# Designing a minibinder for a bacterial nucleotidyltransferase domain-containing protein

Target sequence: MKPDSPTIAELVQRIVAVANPVRIILFGSAAREEMTPDSDLDVLVVVPEGQHRRRTAGKIYMNLIGFGTPVDVVVATEDDLQRYGDNFSLVYYPVLREGKEVYAAS

Starting binder: NRRRRRRRRWFRRILKRERIPKSALREVVEMIEGLTGPPPEDPDVLFVMALVLMAAGAGEPVSSPRAASKLWKENPEEVEELKKEIEKLLQ

Co-folded model of the target and the binder:
Amino acid sequence: MKPDSPTIAELVQRIVAVANPVRIILFGSAAREEMTPDSDLDVLVVVPEGQHRRRTAGKIYMNLIGFGTPVDVVVATEDDLQRYGDNFSLVYYPVLREGKEVYAAS
Amino acid sequence: NRRRRRRRRWFRRILKRERIPKSALREVVEMIEGLTGPPPEDPDVLFVMALVLMAAGAGEPVSSPRAASKLWKENPEEVEELKKEIEKLLQ
């Protein structure tokens, strides 16, 4: 099952409202179009170097309260993806192989 | 019920993955227990608070830790279960 477009658009809006993302990448069952009614949304939020990853994640989660679907937020930099993208035990591995970019700053 | 179990699984997964310092976990437990402290400025405390509110099913975004503590009172049984999950990490 695919995630619906209005849900993804609202997710992006809530993230952008409180963070400074370079890109937002959907991954996991949503990106594979294998969602069930119990599936979480998995999202990697790519931010500029130097931003505090935990503070940014906290602000995003605070703005997702009431969103209605559990969202798993990972905050990373482009350097994180480059350094760790080949480690099959880490979240970056599925992101690079099946992630779908749903937002890019321009 | 199923939605509650889903939110609790989500909470455990995120909390375990992020390796939160025990001092931040302890501070959130104290806030849940009604012990008064200054509003947290610590990003680790803010993060755990956000997870608790999400997992407890709070209905709207909050802008401050004080606003968050009022929302904990809306879901007391669920928040108590989440506190117990945090306490397991303090062992």

The structures and binding effects below are computed, so treat them as plausible estimates rather than measurements.

## Step 1: P43E and P61Y

Predicted affinity falls sharply with P43E and P61Y. In helix 3, the binder's Pro43 rests against the target's His52 and Arg55. Glutamate keeps that contact, hydrogen-bonds to His52 and pairs its charge with Arg55, while the binder's new loop residue Tyr61 settles against the target's Asn63. These contacts don't explain the loss, though removing prolines may loosen the backbone. The starting design remains the incumbent.

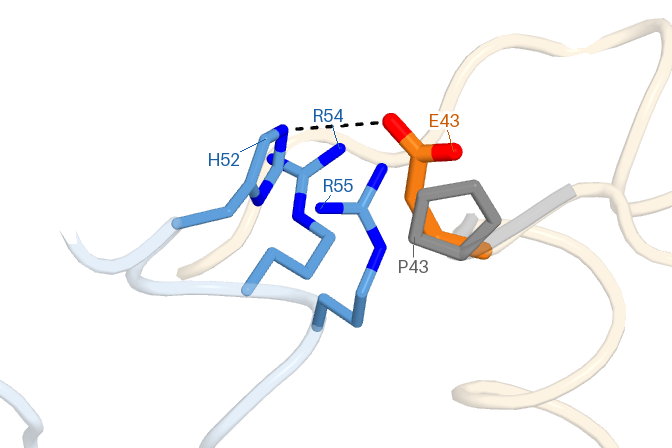
P43E beside target His52, Arg54 and Arg55, with the old side chain gray, the new one orange and the target blue. Here and below, any dashes link polar atoms that lie close in one sampled model; the text follows the consensus of the predictions, so the two can differ.

## Step 2: R6I, R17M, A58I and E60L

Together, R6I, R17M, A58I and E60L are expected to hurt badly, and the binder can no longer be placed reliably. Its helix 1 residues Arg6 and Arg17 had formed salt bridges with the target's Asp40 and Asp72, which hydrophobic replacements cannot do. The loop swaps near the target's Gly66 may share the blame. None is kept.

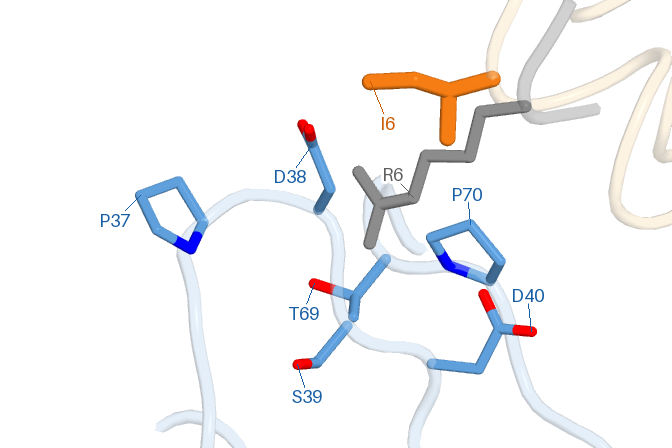
R6I beside target Asp38, Ser39, Asp40 and Pro70.

## Step 3: I20Q and D44E

I20Q with D44E is far inferior by the score, and the binding mode becomes uncertain. Both original residues meet the target's Arg54, Ile20 by packing and Asp44 through a salt bridge. Glutamate preserves the charge, so its extra length or the loss of the greasy isoleucine may matter. The incumbent stays.

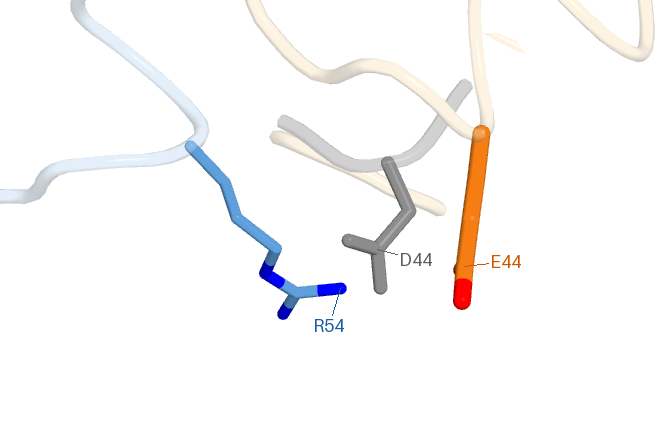
D44E beside target Arg54.

## Step 4: G59R

G59R is predicted to be helpful and gives a new incumbent. This loop glycine only grazed the target's Gly66, and arginine just brushes Ile65 and Gly66. Elsewhere, binder Trp10 and Ile20 stop packing against target Val71 and Arg54, respectively. The contacts offer no clear reason for the gain.

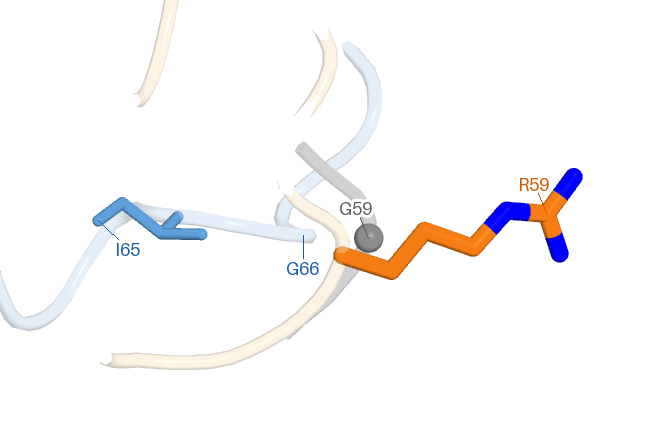
G59R beside target Ile65 and Gly66.

## Step 5: F47D

F47D is expected to hurt severely, leaving no trustworthy placement. From helix 3, the binder's Phe47 lies across the target helix at Arg54, Ala57, Gly58 and Tyr61. Aspartate probably fails because it gives up that broad nonpolar surface and puts a charge where water is scarce. Phenylalanine stays.

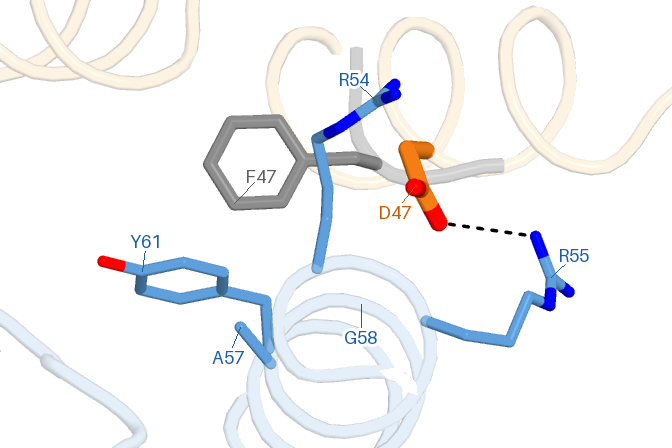
F47D beside target Arg54, Ala57, Gly58 and Tyr61.

## Step 6: R17N and P43E

With R17N and P43E, predicted affinity falls steeply. The short, neutral asparagine loses the salt bridge that binder Arg17 made with target Asp72. Binder Glu43 hydrogen-bonds to target His52, and binder Trp10 now does so to Asp72, but these apparently cannot compensate. Both swaps are dropped.

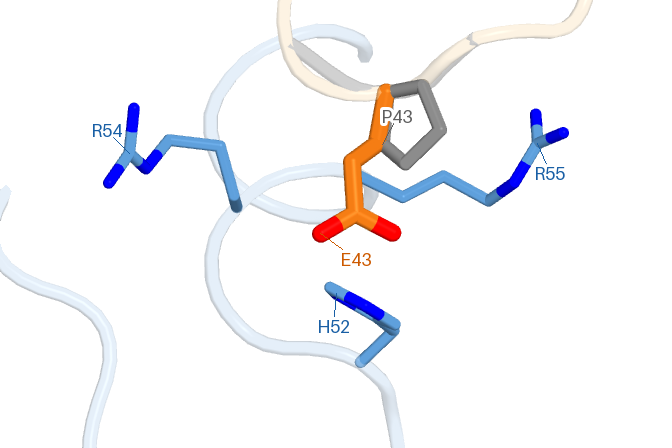
P43E beside target His52, Arg54 and Arg55.

## Step 7: R6K, L46D, L51N and A58V

The set R6K, L46D, L51N and A58V is predicted to be very harmful, with no dependable binding mode. Binder Leu46 and Leu51 had covered target Gly58 and Tyr61, surfaces that likely suit nonpolar partners. Lysine may also struggle to reproduce Arg6's hydrogen bonds to the backbone of target Asp38 and Ser39. No single cause can be isolated, and the incumbent stands.

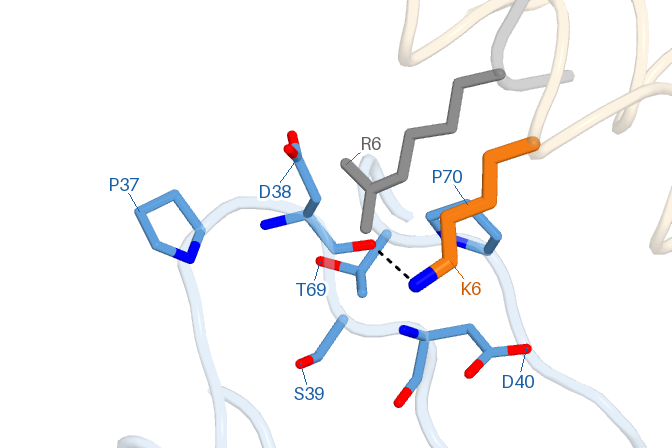
R6K beside target Asp38, Ser39, Asp40 and Pro70.

## Step 8: W10V, P21D, D44W and E60I

Combining W10V, P21D, D44W and E60I is expected to hurt. In helix 1, binder Trp10 leans on target Tyr61 and Pro70 and hydrogen-bonds to the Val71 backbone. Valine still reaches Pro70 but loses Tyr61 and the bond. Binder Trp44 touches target Arg54 without the old salt bridge, and binder Arg6 lets go of target Asp40. These losses seem to outweigh new contacts elsewhere on helix 1, so nothing carries forward.

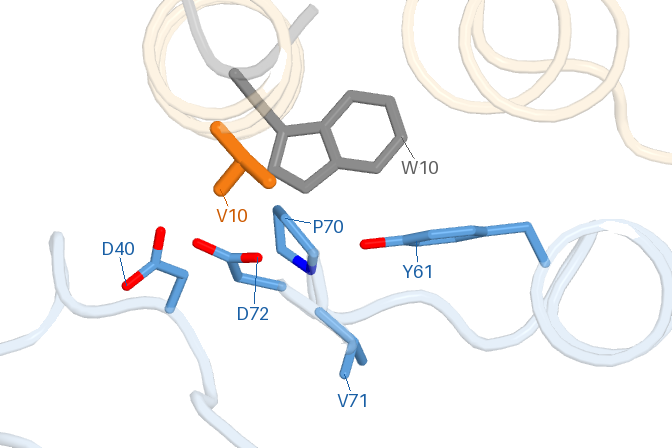
W10V beside target Tyr61, Pro70, Val71 and Asp72.

## Step 9: R17K and P43K

R17K plus P43K is much inferior by the score. Despite its positive charge, binder Lys17 only skims target Asp72, suggesting that the salt bridge needs arginine's reach and shape. Binder Lys43 keeps target His52 but leaves Arg54 and Arg55, perhaps repelled by them. The incumbent is unchanged.

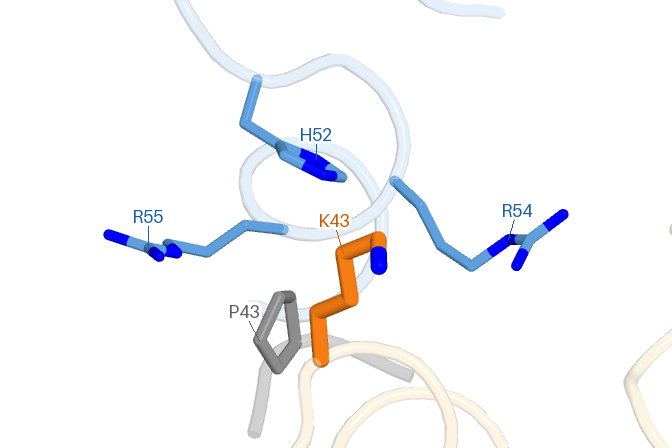
P43K beside target His52, Arg54 and Arg55.

## Step 10: L51Y

L51Y alone makes predicted affinity fall dramatically, and the complex becomes doubtful. The binder's Leu51 sits in helix 3 against the target's Tyr61. A larger, rigid ring with a hydroxyl may crowd that spot or disturb the binder's own fold. Leucine is retained.

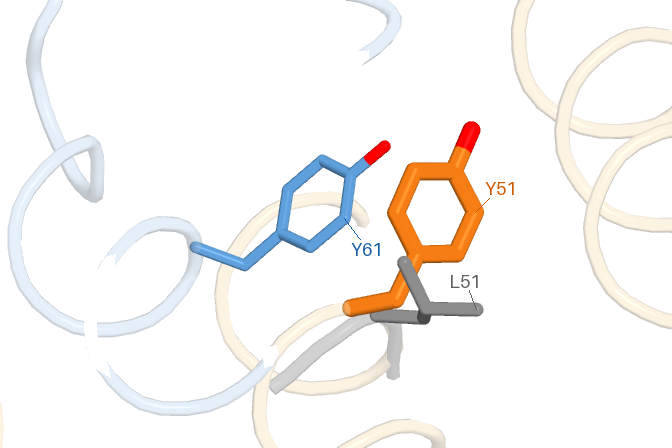
L51Y beside target Tyr61.

## Step 11: L46F and M54N

Predicted affinity rises with L46F and M54N, and both join the incumbent. Binder Leu46 touched only target Gly58, whereas phenylalanine also spreads over Lys59 and Met62, plausibly using the room that glycine leaves. Further along helix 3, Asn54 gives up methionine's packing against target Tyr61 and Leu64, keeps Ile65 and hydrogen-bonds to the Tyr61 backbone. Either swap could be responsible.

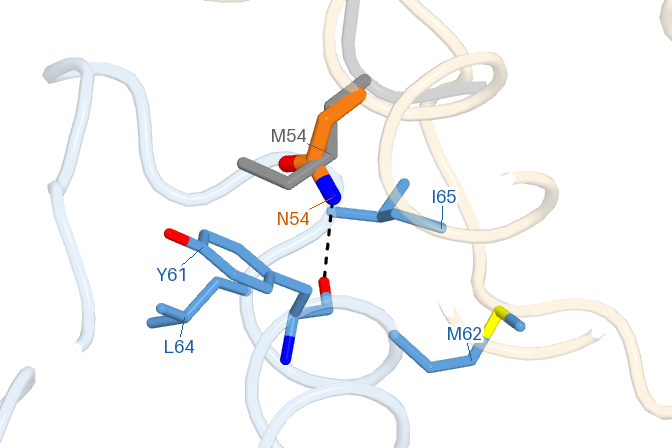
M54N beside target Tyr61, Leu64 and Ile65.

## Step 12: K16E, E27R, P61G and N75R

As a group, K16E, E27R, P61G and N75R are predicted to be harmless, with no real gain. Binder positions 16, 27 and 75 make no lasting target contact before or after, and Gly61, like the proline, only brushes target Met62 and Ile65. That remoteness probably explains the tolerance. The swaps are not adopted.

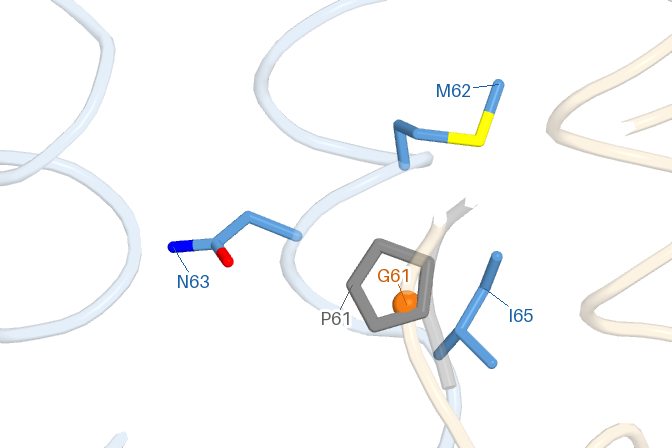
P61G beside target Met62, Asn63 and Ile65.

## Step 13: N54M, V62L, S63A and L89Y

N54M, V62L, S63A and L89Y yield a design that is inferior by the score. Restoring the binder's Met54 recovers packing with target Tyr61 and Leu64 but forfeits the backbone hydrogen bond. The other positions hardly meet the target, which points toward asparagine being useful without proving it. Asn54 stays.

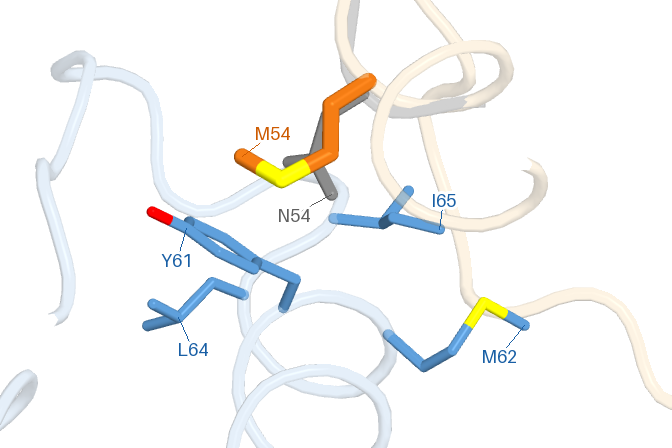
N54M beside target Tyr61, Leu64 and Ile65.

## Step 14: R13N and P61F

R13N and P61F are expected to hurt. On helix 1, binder Arg13 bridges target Asp40 and Asp72, while asparagine engages neither. Binder Phe61 gains packing against target Met62 and Asn63, but the lost charge pairing likely matters more. The pair is discarded.

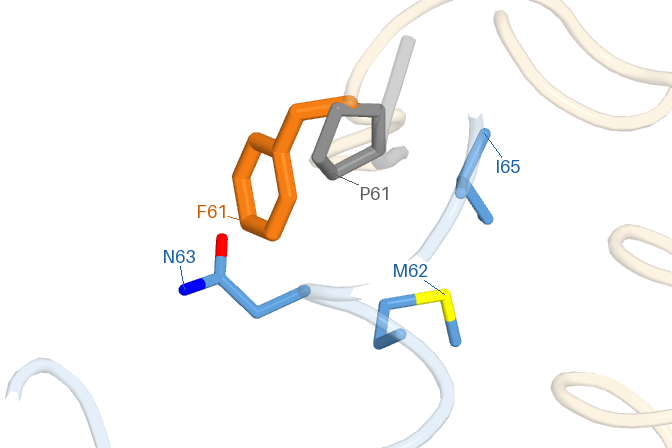
P61F beside target Met62, Asn63 and Ile65.

## Step 15: E60D, P61G, S63D and S64M

E60D, P61G, S63D and S64M together are superior by the score, and all enter the incumbent. In helix 4, binder Met64 reaches target Met62, a nonpolar contact that serine lacked. The binder's Asp60 and Gly61 remain at the fringe, and its Asp63 has no stable partner on the target. The methionine is a plausible cause, though a change in loop shape could contribute.

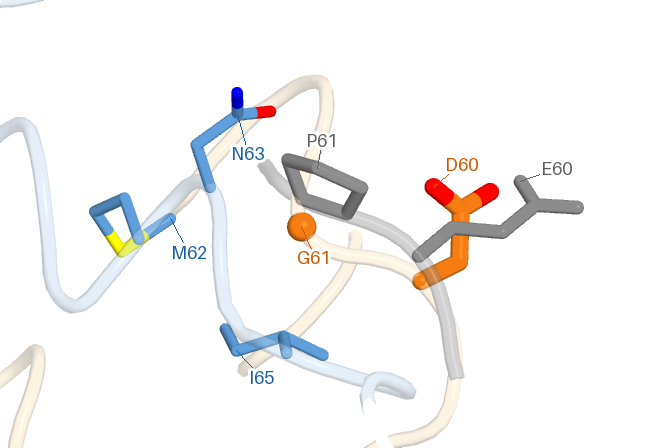
P61G and E60D beside target Met62, Asn63 and Ile65.

## Step 16: E18D, D44T, F46Y and F47K

Under E18D, D44T, F46Y and F47K, predicted affinity falls a long way and the binder shifts position. Its Glu18 and Asp44 both lose their salt bridges to target Arg54, and Asp18 lands near the like-charged target Asp72. Binder Lys47 pairs with Asp72 but abandons target Arg54 and Ala57, while Tyr46 keeps phenylalanine's contacts. Releasing Arg54 is probably much of the cost. The incumbent holds.

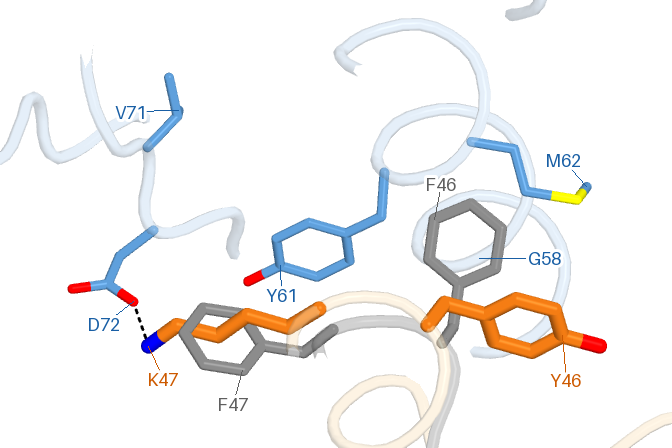
F47K and F46Y beside target Gly58, Tyr61, Met62 and Asp72, with the old binder laid onto the new pose.

## The final design

The overall best comes from step 15 and carries L46F, M54N, G59R, E60D, P61G, S63D and S64M. It is far superior to the start by the score, and its interface is predicted with confidence.

Final binder: NRRRRRRRRWFRRILKRERIPKSALREVVEMIEGLTGPPPEDPDVFFVMALVLNAAGARDGVDMPRAASKLWKENPEEVEELKKEIEKLLQ

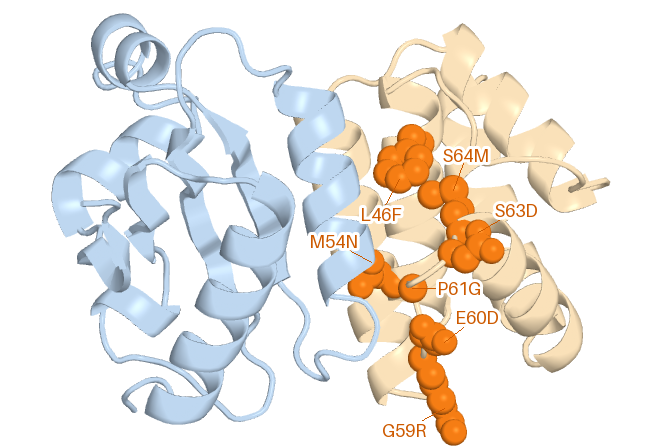
The final complex, with the target pale blue, the binder pale orange and side chains that differ from the start as orange spheres.

## What this target wants

The predictions favor arginines at binder positions 2, 6, 13 and 17, facing the target's acidic Asp38, Asp40 and Asp72. They also favor binder Glu18 and Asp44 around target Arg54, with Pro43 alongside.

At the nonpolar center, the modelled interface uses binder Trp10, Ile14, Phe47, Ala50 and Leu51 around target Tyr61, and Phe46, Leu53 and Met64 against target Met62. Binder Asn54 adds a hydrogen bond to the target backbone. Arg59 is favored too, for unclear reasons.

The clearest things to avoid are aspartate at binder position 47 and tyrosine at 51, each predicted to be very harmful alone. Designs that replaced Arg6, Arg13, Arg17, Pro43 or Asp44 also fared worse, even with the charge preserved, although those swaps always came with others.